Target, a flavin reductase like domain-containing protein from Pseudomonadota: MIEVTEFKNAMSLLTSAVNVVTTVGSSGRYGFTASAVCSVTDTPPTLLVCMNKASNSHVHFVENKILSVNVLKAHHQHISKAFASKMSPEERFECGEWTELETGSPVLEDALVSFDCQIDQIQEVGTHTIFICHIKAIQQSEHDKSLVYFNRAYHHVGQSETT
Starting binder, a 70-residue minibinder: GKEEIQEYIDEAYDFMLELIEENGGKVTQDEMKELAEKLAEEYLKKFGDEEEAEEVLDTLEVFVFFEFNN

The predicted pose of the binder on its target:
């Protein structure tokens, strides 16, 4: 039907915000760079996150049942790279300044916006898991340009000074 | 310079995607990350610019990550 590379080439044109999704448990903090994040409903406030089951962090999200979605600013490109790299969890978290809100999941202090969530449903779809999450707290920092990924490159989307 | 980096990256993307297709999606993310490292090393040997080779590596690692995780 659809070849894997045909699918990957087509999906590269789907412009996406870049996020770092984090969790915490008894063994420490974990996180990964993600573009597969979507609003679901506001009744109750709900988002979803897709995650590759092959990730070393996957078991921790499933066991911890909490996560934060940290939406990145344009100047956070280095954080996006770190959470997509071979770095250890400790090295990845050293790239930013982290706090917590309600669940304890790491929240990037200067993210464009952070959603602190309780995982409500876990669905397996092929190689990936969909986490359906209830938003428990939100932190927003100063408005700035957002970081997006499109056509296999980072881009910056910003507002003008007057808008 | 920048044009040389982009041409190399575009060719690297095509090579990596062709390899994924030829193996029916059996290649792993770790295997492709290792390939990204080798392609950046080849850039360094051919052009001798460490800063540019590091940019190639960073770009290819991000590409591999997004292709396998989203």
């Amino acid at each position: 039907m659809i070849e894997v590379t045909e699918f990957k080439n087509a999906m590269s044109l789907l412009t996406s915000a870049v996020n770092v999704v984090t969790t915490v448990g008894s063994s420490g903090r974990y996180g990964f760079t993600a573009s597969a994040v979507c609003s679901v409903t506001d009744t109750p406030p709900t988002l979803l996150v897709c995650m590759n089951k092959a990730s070393n962090s996957h078991v921790h999200f499933v066991e911890n049942k909490i996560l934060s979605v940290n939406v990145l600013k344009a100047h956070h490109q280095h954080i996006s790279k770190a959470f997509a790299s071979k770095m250890s969890p400790e090295e990845r978290f050293e790239c930013g300044e982290w706090t917590e809100l309600e669940t304890g999941s790491p929240v990037l202090e200067d993210a464009l916006v952070s959603f602190d969530c309780q995982i409500d449903q876990i669905q397996e779809v092929g190689t990936h898991t969909i986490f359906i999450c209830h938003i428990k707290a939100i932190q927003q920092s100063e408005h700035d340009k957002s970081l997006v990924y499109f056509n296999r490159a980072y881009h910056h989307v910003g507002q003008s000074e007057t808008t | 310079g920048k044009e040389e980096i982009q041409e190399y990256i575009d060719e690297a993307y095509d090579f990596m995607l062709e390899l994924i297709e030829e193996n029916g999606g059996k290649v792993t993310q770790d295997e492709m990350k290792e390939l990204a490292e080798k392609l950046a090393e080849e850039y360094l040997k051919k052009f001798g610019d460490e800063e540019e080779a590091e940019e190639v590596l960073d770009t290819l690692e991000v590409f591999v990550f997004f292709e396998f995780n989203n």

Everything reported here about structure and binding was computed; nothing was measured.

The target's site mixed greasy and charged ground. Helices supplied T5, F7, K8, S80, K81 and A84; strands supplied V18, F32, T33, A34, M51, N52, H128, Y149, A153 and Y154; loops supplied S35, S85, K86 and R152. Four of these side chains, K8, K81, K86 and R152, were basic.

The binder met this surface with three helices and a short C-terminal tail. In its first model, helix 1 placed Y13, L17 and E21 near R152, K8 and T5. Helix 2 set K33 and E37 beside K86. Helix 3 carried most of the contact, with V62, F63, F65, F66, E67 and F68, and the tail residues N69 and N70 reached H128, A34, S35 and A36. This starting binder was the first incumbent, and each mutant was compared with the incumbent of its moment.

## Mutant 1: F65V, E67Y, F68H

All three mutations fell on helix 3. F65 lay against the target's T33 and A84. E67 contacted K8, with a backbone hydrogen bond as well, and formed a salt bridge with R152. F68 made a backbone hydrogen bond to N52.

F65V/E67Y/F68H was evaluated for its effect on binding to the target, and the predicted call was unfavorable. The incumbent stayed. The model could not place this mutant reliably, so there were no new contacts to read, and the loss could not be assigned to any one mutation.

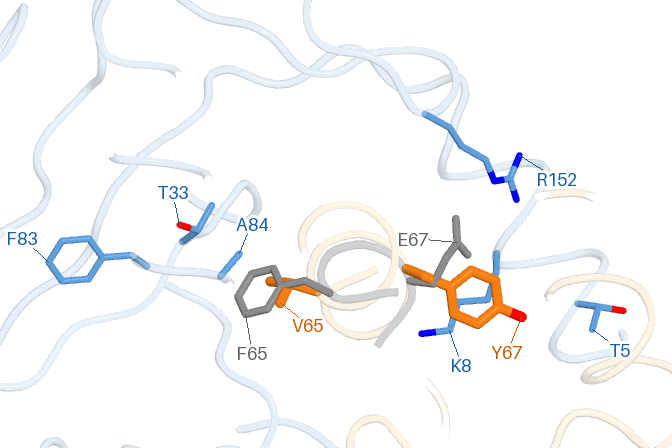
Close-up of E67Y and F65V, with old side chains gray, new ones orange, and target residues T5, K8, T33, F83, A84 and R152 blue. Dashes in these pictures mark polar contacts in a single prediction; the text goes by what most predictions agree on, which may be fewer bonds.

## Mutant 2: K33R, D58S

K33, on helix 2, rested against K86, and its side chain hydrogen-bonded to the backbone of A84. D58, on helix 3, came only lightly near K81.

Record: substitution set K33R/D58S; predicted standing against the incumbent, outperforms it. It became the new incumbent. R33 kept its contact with K86 but lost the bond to A84, while S58 stayed at the edge of K81. Elsewhere, L17 now met R152, I20 met T5 and F65 met F32; N70 lost its contacts with S35, though not its side-chain hydrogen bond there. E21 no longer sat close to the target's E3, and relief of that like-charge contact may have contributed. The two mutations were not separated.

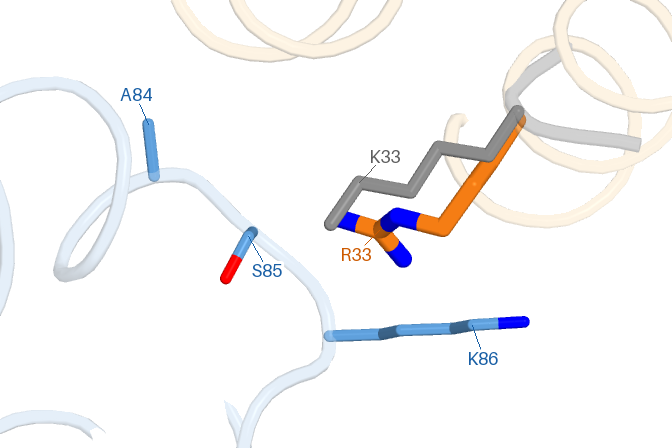
Close-up of K33R, with target residues A84, S85 and K86.

## Mutant 3: Y13K, F68Y, N69Q

Y13, on helix 1, lay against R152 and hydrogen-bonded through its side chain to that residue's backbone. F68 held its backbone hydrogen bond to N52. N69, in the tail, had only slight contact with N52 and H128.

Entry note: the Y13K/F68Y/N69Q mutant was predicted to bind the target more tightly than the incumbent, and it replaced it. K13 kept the hydrogen bond to the backbone of R152, and Y68 kept the one to N52. Q69 now lay against H128 and made a backbone hydrogen bond to it. E67 lost its packing against K8, and N70 its hydrogen bond to S35. The longer glutamine side chain may have helped cover H128, but the three mutations shared the credit.

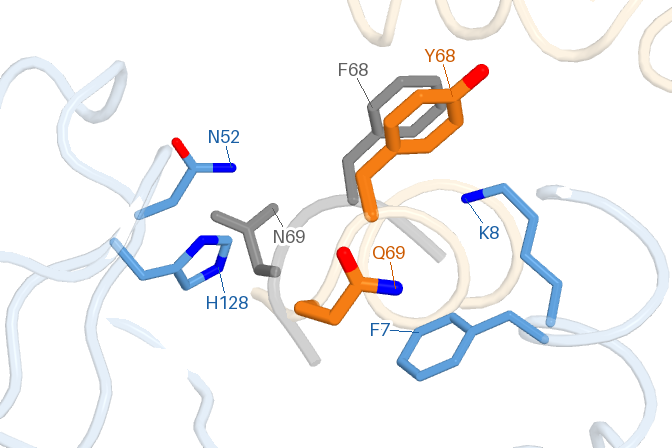
Close-up of N69Q and F68Y, with target residues F7, K8, N52 and H128.

## Mutant 4: L17I, E61I, E67R

L17 lay against R152, and E61 against S85. E67 joined K8 through a backbone hydrogen bond and R152 through both packing and a salt bridge.

Summary for L17I/E61I/E67R: a predicted setback. The incumbent stayed. I17 still met R152, but I61 had only light contact with A84 and S85. R67 reached K8 and hydrogen-bonded to N9, yet lost the backbone bond to K8 and now stood near R152 with the same charge. E37 also lost its salt bridge with K86. Exchanging attraction for repulsion at R152 was a likely contributor, though not an isolated one.

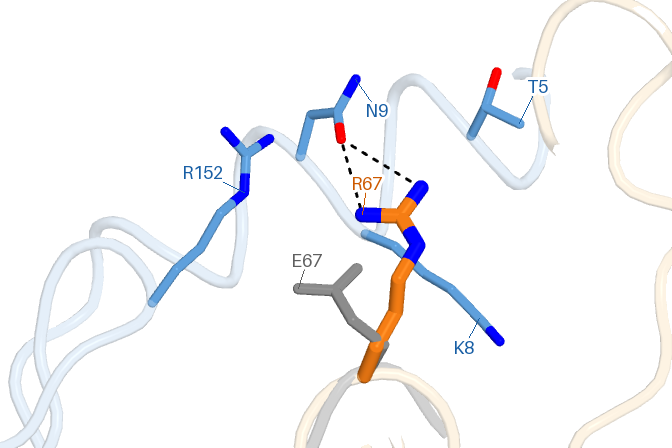
Close-up of E67R, with target residues T5, K8, N9 and R152.

## Mutant 5: E61Y, V62A, E67Y

E61 again started against S85, and V62 against A84 and Y154. E67 still had its backbone hydrogen bond to K8 and its salt bridge with R152.

The E61Y/V62A/E67Y mutant was built from the incumbent. Toward the target, it was predicted to be the stronger binder, and it became the incumbent. Y61 covered both S85 and K86. A62 kept Y154 but let go of A84, and F66 gained contact with Y154. Y67 gave up the salt bridge, kept the backbone bond to K8, and lay against K8 and R152. The broad tyrosine rings probably offered more contact surface. E67Y had also been part of the losing mutant 1, so its value may depend on its companions.

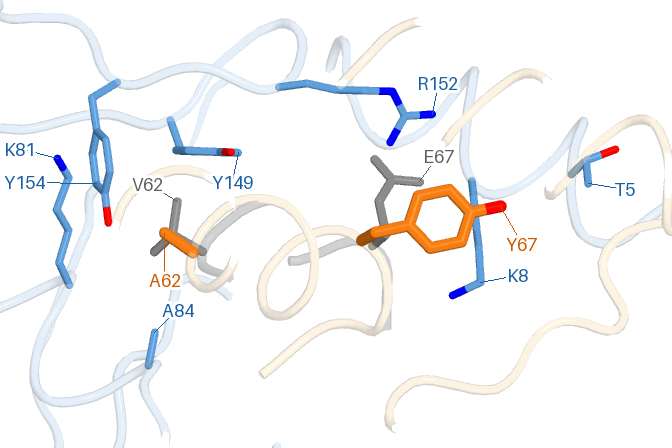
Close-up of V62A and E67Y, with target residues T5, K8, K81, A84, Y149, R152 and Y154.

## Mutant 6: N70F

N70, the last residue of the tail, had no lasting contact with the target in the incumbent.

N70F was evaluated for its effect on binding to the target, and the predicted call was neutral. The incumbent stayed. F70 found M11, and Q69 gained a hydrogen bond to S35. Any benefit from the new greasy contact was perhaps offset by the cost of a largely exposed ring.

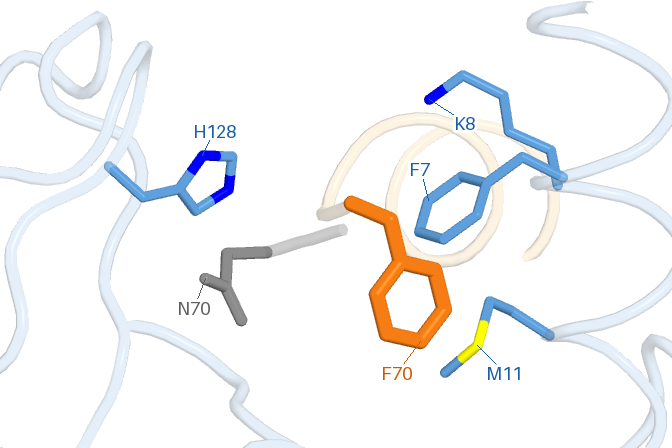
Close-up of N70F, with the old binder laid onto the new pose and target residues F7, K8, M11 and H128.

## Mutant 7: Q29R, A62D, Y68F

Q29, on helix 2, had no steady partner. A62 touched Y154. Y68 was lightly placed near K8, N52 and H128.

Record: substitution set Q29R/A62D/Y68F; predicted standing against the incumbent, underperforms it by a wide margin. The incumbent stayed. R29 still had no partner, and F68 kept the same light contacts. D62 met K81 and Y154, with a salt bridge to the first and a hydrogen bond to the second. Those contacts looked richer, so they did not explain the large loss. The cost of stripping water from a charged aspartate is one possibility.

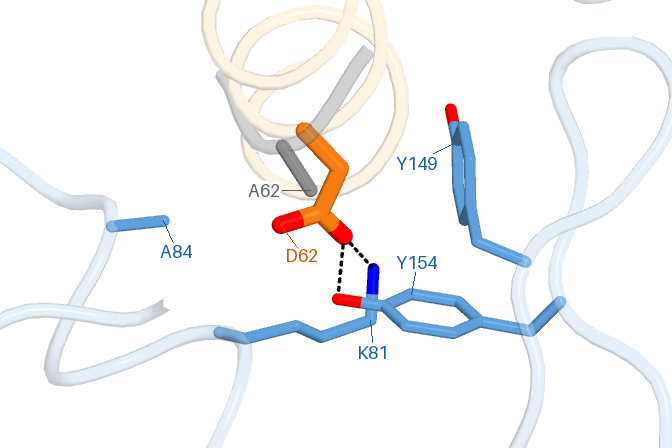
Close-up of A62D, with target residues K81, A84, Y149 and Y154.

## Mutant 8: E21Q

E21, on helix 1, was in slight contact with T5.

Entry note: the E21Q mutant was predicted to bind the target about as tightly as the incumbent, which stayed. Q21 hydrogen-bonded to T5, and N70 did the same with S35. The glutamate had no salt bridge to lose, which may be why removing its charge mattered little.

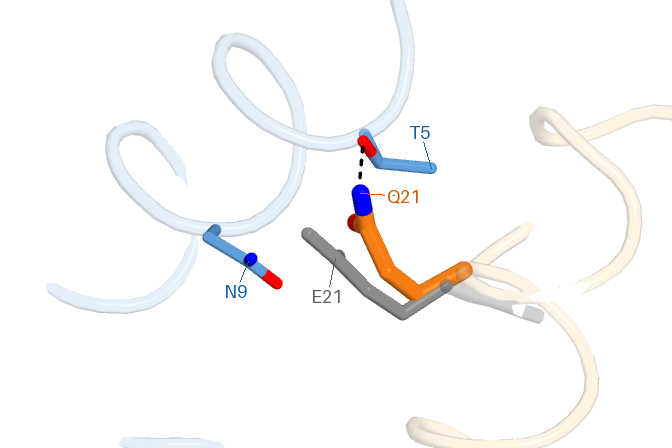
Close-up of E21Q, with target residues T5 and N9.

## Mutant 9: F65S

F65, on helix 3, lay against T33 and A84.

Summary for F65S: a predicted improvement, and a new incumbent. S65 retained only a light contact with A84. The contacts did not account for the gain, since the mutant had fewer of them at this position. Because the mutation stood alone, the predicted benefit did belong to it; perhaps a small polar residue suited a spot where the large ring had been poorly buried.

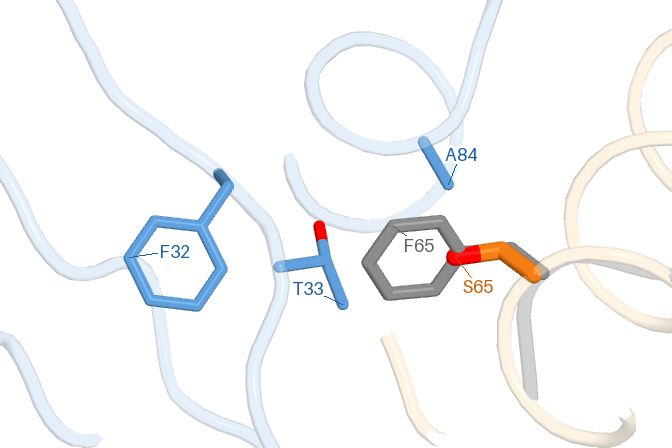
Close-up of F65S, with target residues F32, T33 and A84.

## Mutant 10: I20M, K46E, T59D

I20 grazed T5, and K46 had no steady contact. T59, on helix 3, hydrogen-bonded to K81.

The I20M/K46E/T59D mutant was built from the incumbent. Toward the target, it was predicted to be neither stronger nor weaker, and the incumbent stayed. M20 and E46 changed nothing visible. D59 lay against K81 and formed a salt bridge with it. One charged pair had replaced a hydrogen bond, perhaps with little net profit.

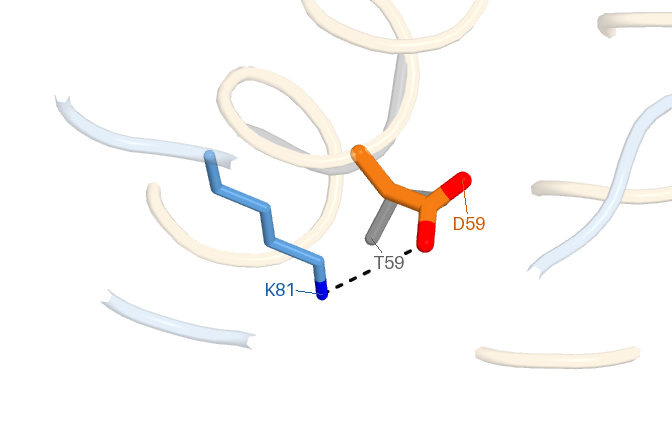
Close-up of T59D in the triple mutant, with target residue K81.

## Mutant 11: K46E, T59D

This pair left I20 in place. K46 again began without a partner, and T59 with its hydrogen bond to K81.

K46E/T59D was evaluated for its effect on binding to the target, and the predicted call was neutral. The incumbent stayed. E46 remained free of the target, and D59 formed the same salt bridge with K81. As before, the ion pair seemed only to stand in for the hydrogen bond.

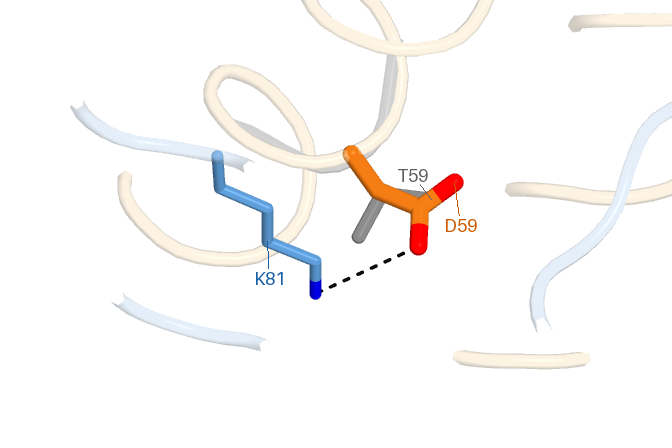
Close-up of T59D in the double mutant, with target residue K81.

## Mutant 12: E21S, A62E, Y68E

E21 now hydrogen-bonded to T5, A62 touched Y154, and Y68 made its backbone hydrogen bond to N52.

Record: substitution set E21S/A62E/Y68E; predicted standing against the incumbent, underperforms it badly. The incumbent stayed. The model gave no dependable placement, so contacts could not show the cause. Two new negative charges on helix 3, at positions that had been uncharged, may have been costly to bury.

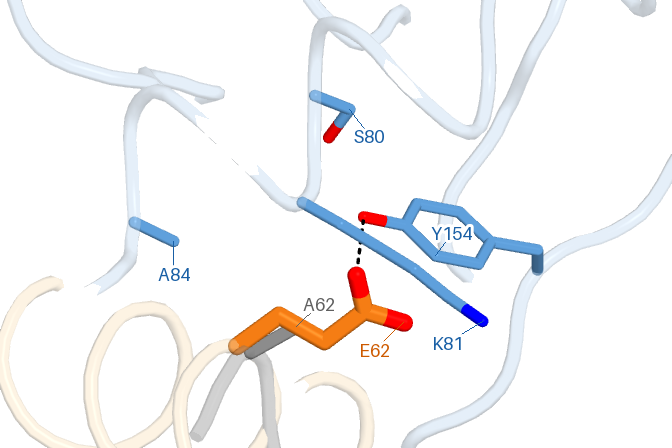
Close-up of A62E, with target residues S80, K81, A84 and Y154.

## Mutant 13: E21Q, Y61L, A62L

E21 held T5 by a hydrogen bond, Y61 covered S85 and K86, and A62 touched Y154.

Entry note: the E21Q/Y61L/A62L mutant was predicted to bind the target far less tightly than the incumbent, which stayed. Q21 only skimmed T5. L61 had slight contact with A84, S85 and K86, while L62 reached T33, A84 and Y154. F66 gained A34 but lost Y154. E21Q had been neutral alone in an earlier incumbent, so suspicion fell on the leucines: one lacked tyrosine's ring, and the other was bulkier than alanine.

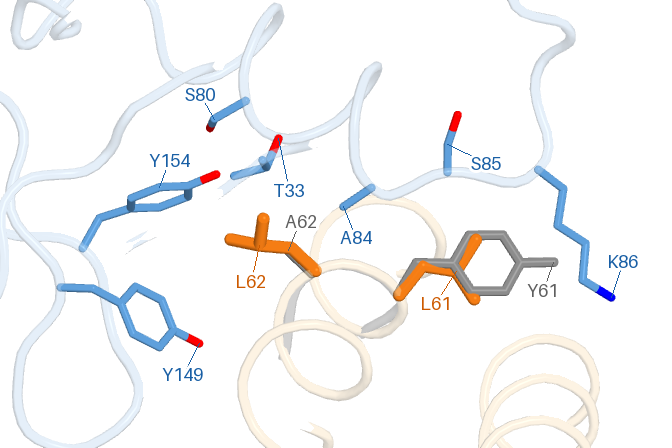
Close-up of A62L and Y61L, with target residues T33, S80, A84, S85, K86, Y149 and Y154.

## Mutant 14: E21K, E55Q

E21 hydrogen-bonded to T5, and E55, on helix 3, lay at the margin of K81.

Summary for E21K/E55Q: a predicted neutral change. The incumbent stayed. K21 had no steady contact, and Q55 remained at the margin of K81. The hydrogen bond to T5 therefore seemed to carry little weight.

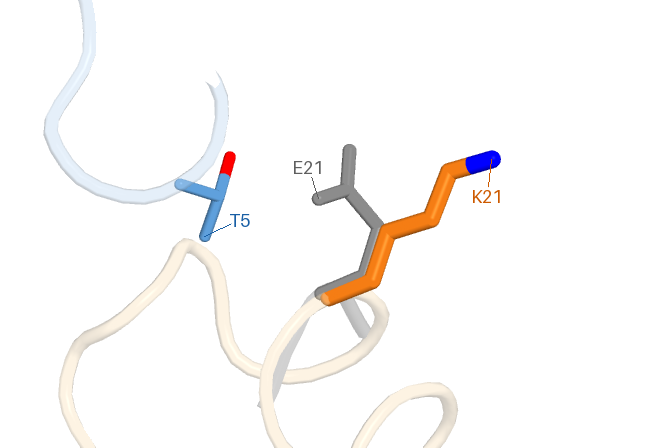
Close-up of E21K, with target residue T5.

## Mutant 15: Y61W, F66L

Y61 covered S85 and K86. F66 was the most widely connected side chain on helix 3, touching V18, T33, S35, Y149 and Y154.

The Y61W/F66L mutant was built from the incumbent. Toward the target, it was predicted to be much the weaker binder, and the incumbent stayed. W61 kept both of its partners, whereas L66 kept only Y149. A62 gained K81 and S65 gained A84, but R33 came near the like-charged R92. Loss of the aromatic ring at 66 was the likelier cause, although the pair was never split.

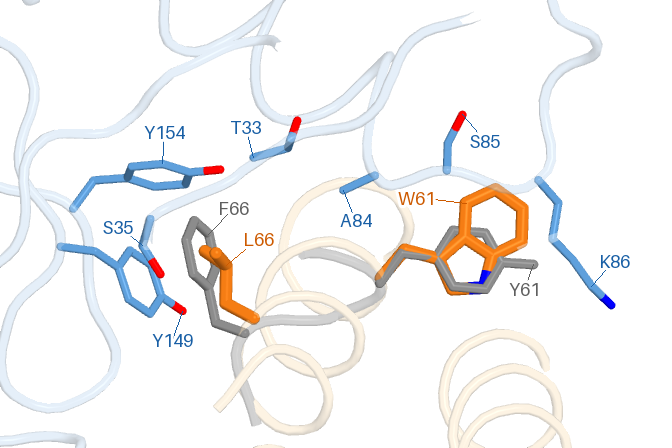
Close-up of F66L and Y61W, with target residues T33, S35, A84, S85, K86, Y149 and Y154.

## Mutant 16: T59D

Here the mutation at T59, the residue hydrogen-bonded to K81, was made alone.

T59D was evaluated for its effect on binding to the target, and the predicted call was neutral. The incumbent stayed. D59 again packed against K81 and formed a salt bridge with it. With no companion to mask an effect, the exchange of hydrogen bond for ion pair looked close to even.

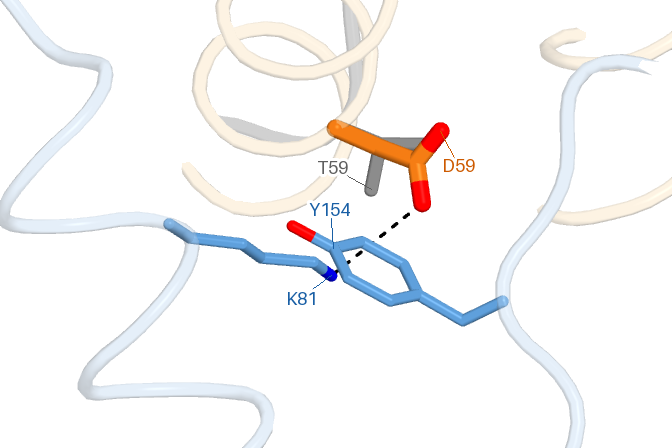
Close-up of T59D as a single mutation, with target residues K81 and Y154.

## Mutant 17: K38E

K38, on helix 2, had no steady contact with the target.

Record: substitution set K38E; predicted standing against the incumbent, matches it. The incumbent stayed. E38 had no contact either, and even a reversal of charge probably mattered little so far from a partner.

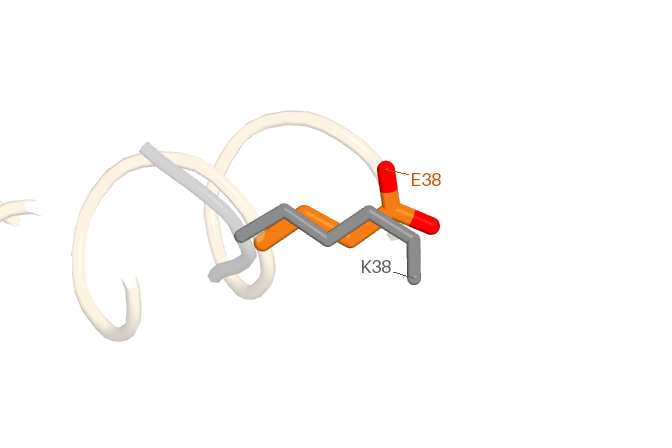
Close-up of K38E, with no target residue near enough to be drawn.

## Mutant 18: L17I, E37Q, Y67P

L17 lay against R152, and E37 formed a salt bridge with K86. Y67 packed against K8 and R152 and made a backbone hydrogen bond to K8.

Entry note: the L17I/E37Q/Y67P mutant was predicted to bind the target far less tightly than the incumbent, which stayed. No trustworthy placement emerged. Proline tends to disrupt helices, which made Y67P a plausible culprit, but the loss of E37's charge could also have contributed.

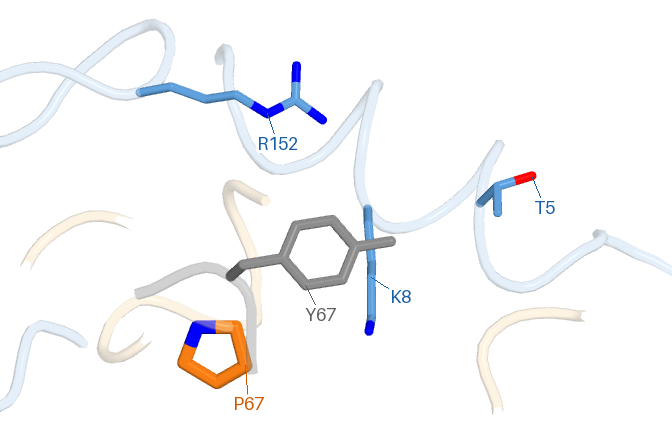
Close-up of Y67P, with target residues T5, K8 and R152.

## Mutant 19: R33M

R33, on helix 2, lay against K86.

Summary for R33M: a predicted neutral change. The incumbent stayed. M33 kept the contact with K86, and S65 gained one with A84. The position seemed to contribute through the length of its side chain more than through its charge.

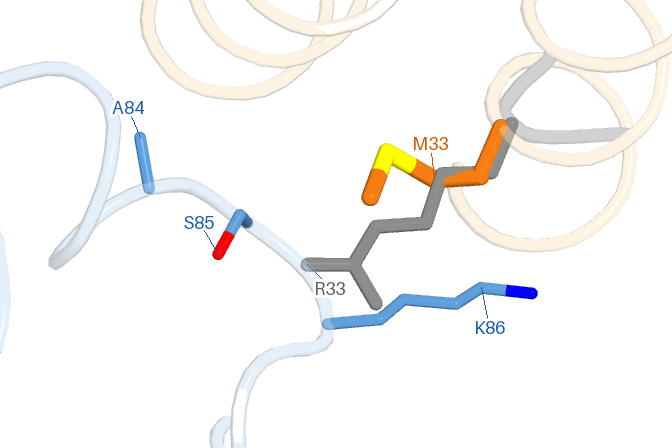
Close-up of R33M, with target residues A84, S85 and K86.

## The best design

The overall best was the incumbent set by F65S, which also carried Y13K, K33R, D58S, E61Y, V62A, E67Y, F68Y and N69Q. It was predicted to bind far better than the starting binder, with a confidently modelled interface.

Final binder: GKEEIQEYIDEAKDFMLELIEENGGKVTQDEMRELAEKLAEEYLKKFGDEEEAEEVLSTLYAFVSFYYQN

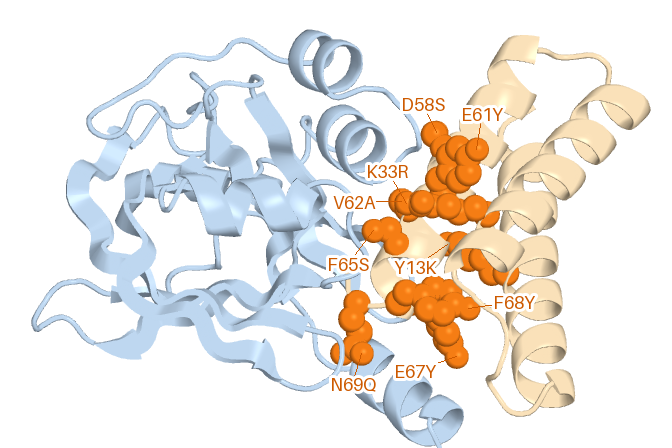
The whole final complex, with the target pale blue, the binder pale orange, and the side chains that differ from the start shown as orange spheres.

## What this target wants from a binder

The predictions favored a helix 3 that was aromatic at selected positions and small between them. Position 66 wanted a phenylalanine among V18, T33, S35, Y149 and Y154; leucine there accompanied a large predicted loss. Position 61 favored tyrosine over S85 and K86, and position 67 favored tyrosine beside K8 and R152. Arginine at 67 risked repulsion from R152, and proline risked the helix, though both were tried only in company.

Position 62 favored alanine against Y154. Aspartate, glutamate and leucine each appeared there in mutants predicted to be far worse, never alone. Serine at 65 was the one gain from a single mutation, a warning that more contact is not always better.

Around this core, the best design used K13 to hydrogen-bond to the backbone of R152, L17 to cover R152, and E37 to pair with K86. Its backbone also held N52 through Y68 and H128 through Q69. Position 33 accepted arginine or methionine against K86, and position 59 accepted threonine or aspartate beside K81. Position 21 tolerated glutamine, and lysine when paired with E55Q, while position 38 tolerated a reversed charge. Changes at these last sites are predicted to matter little; the ones to avoid are new charges at 62 and the loss of the aromatic ring at 66.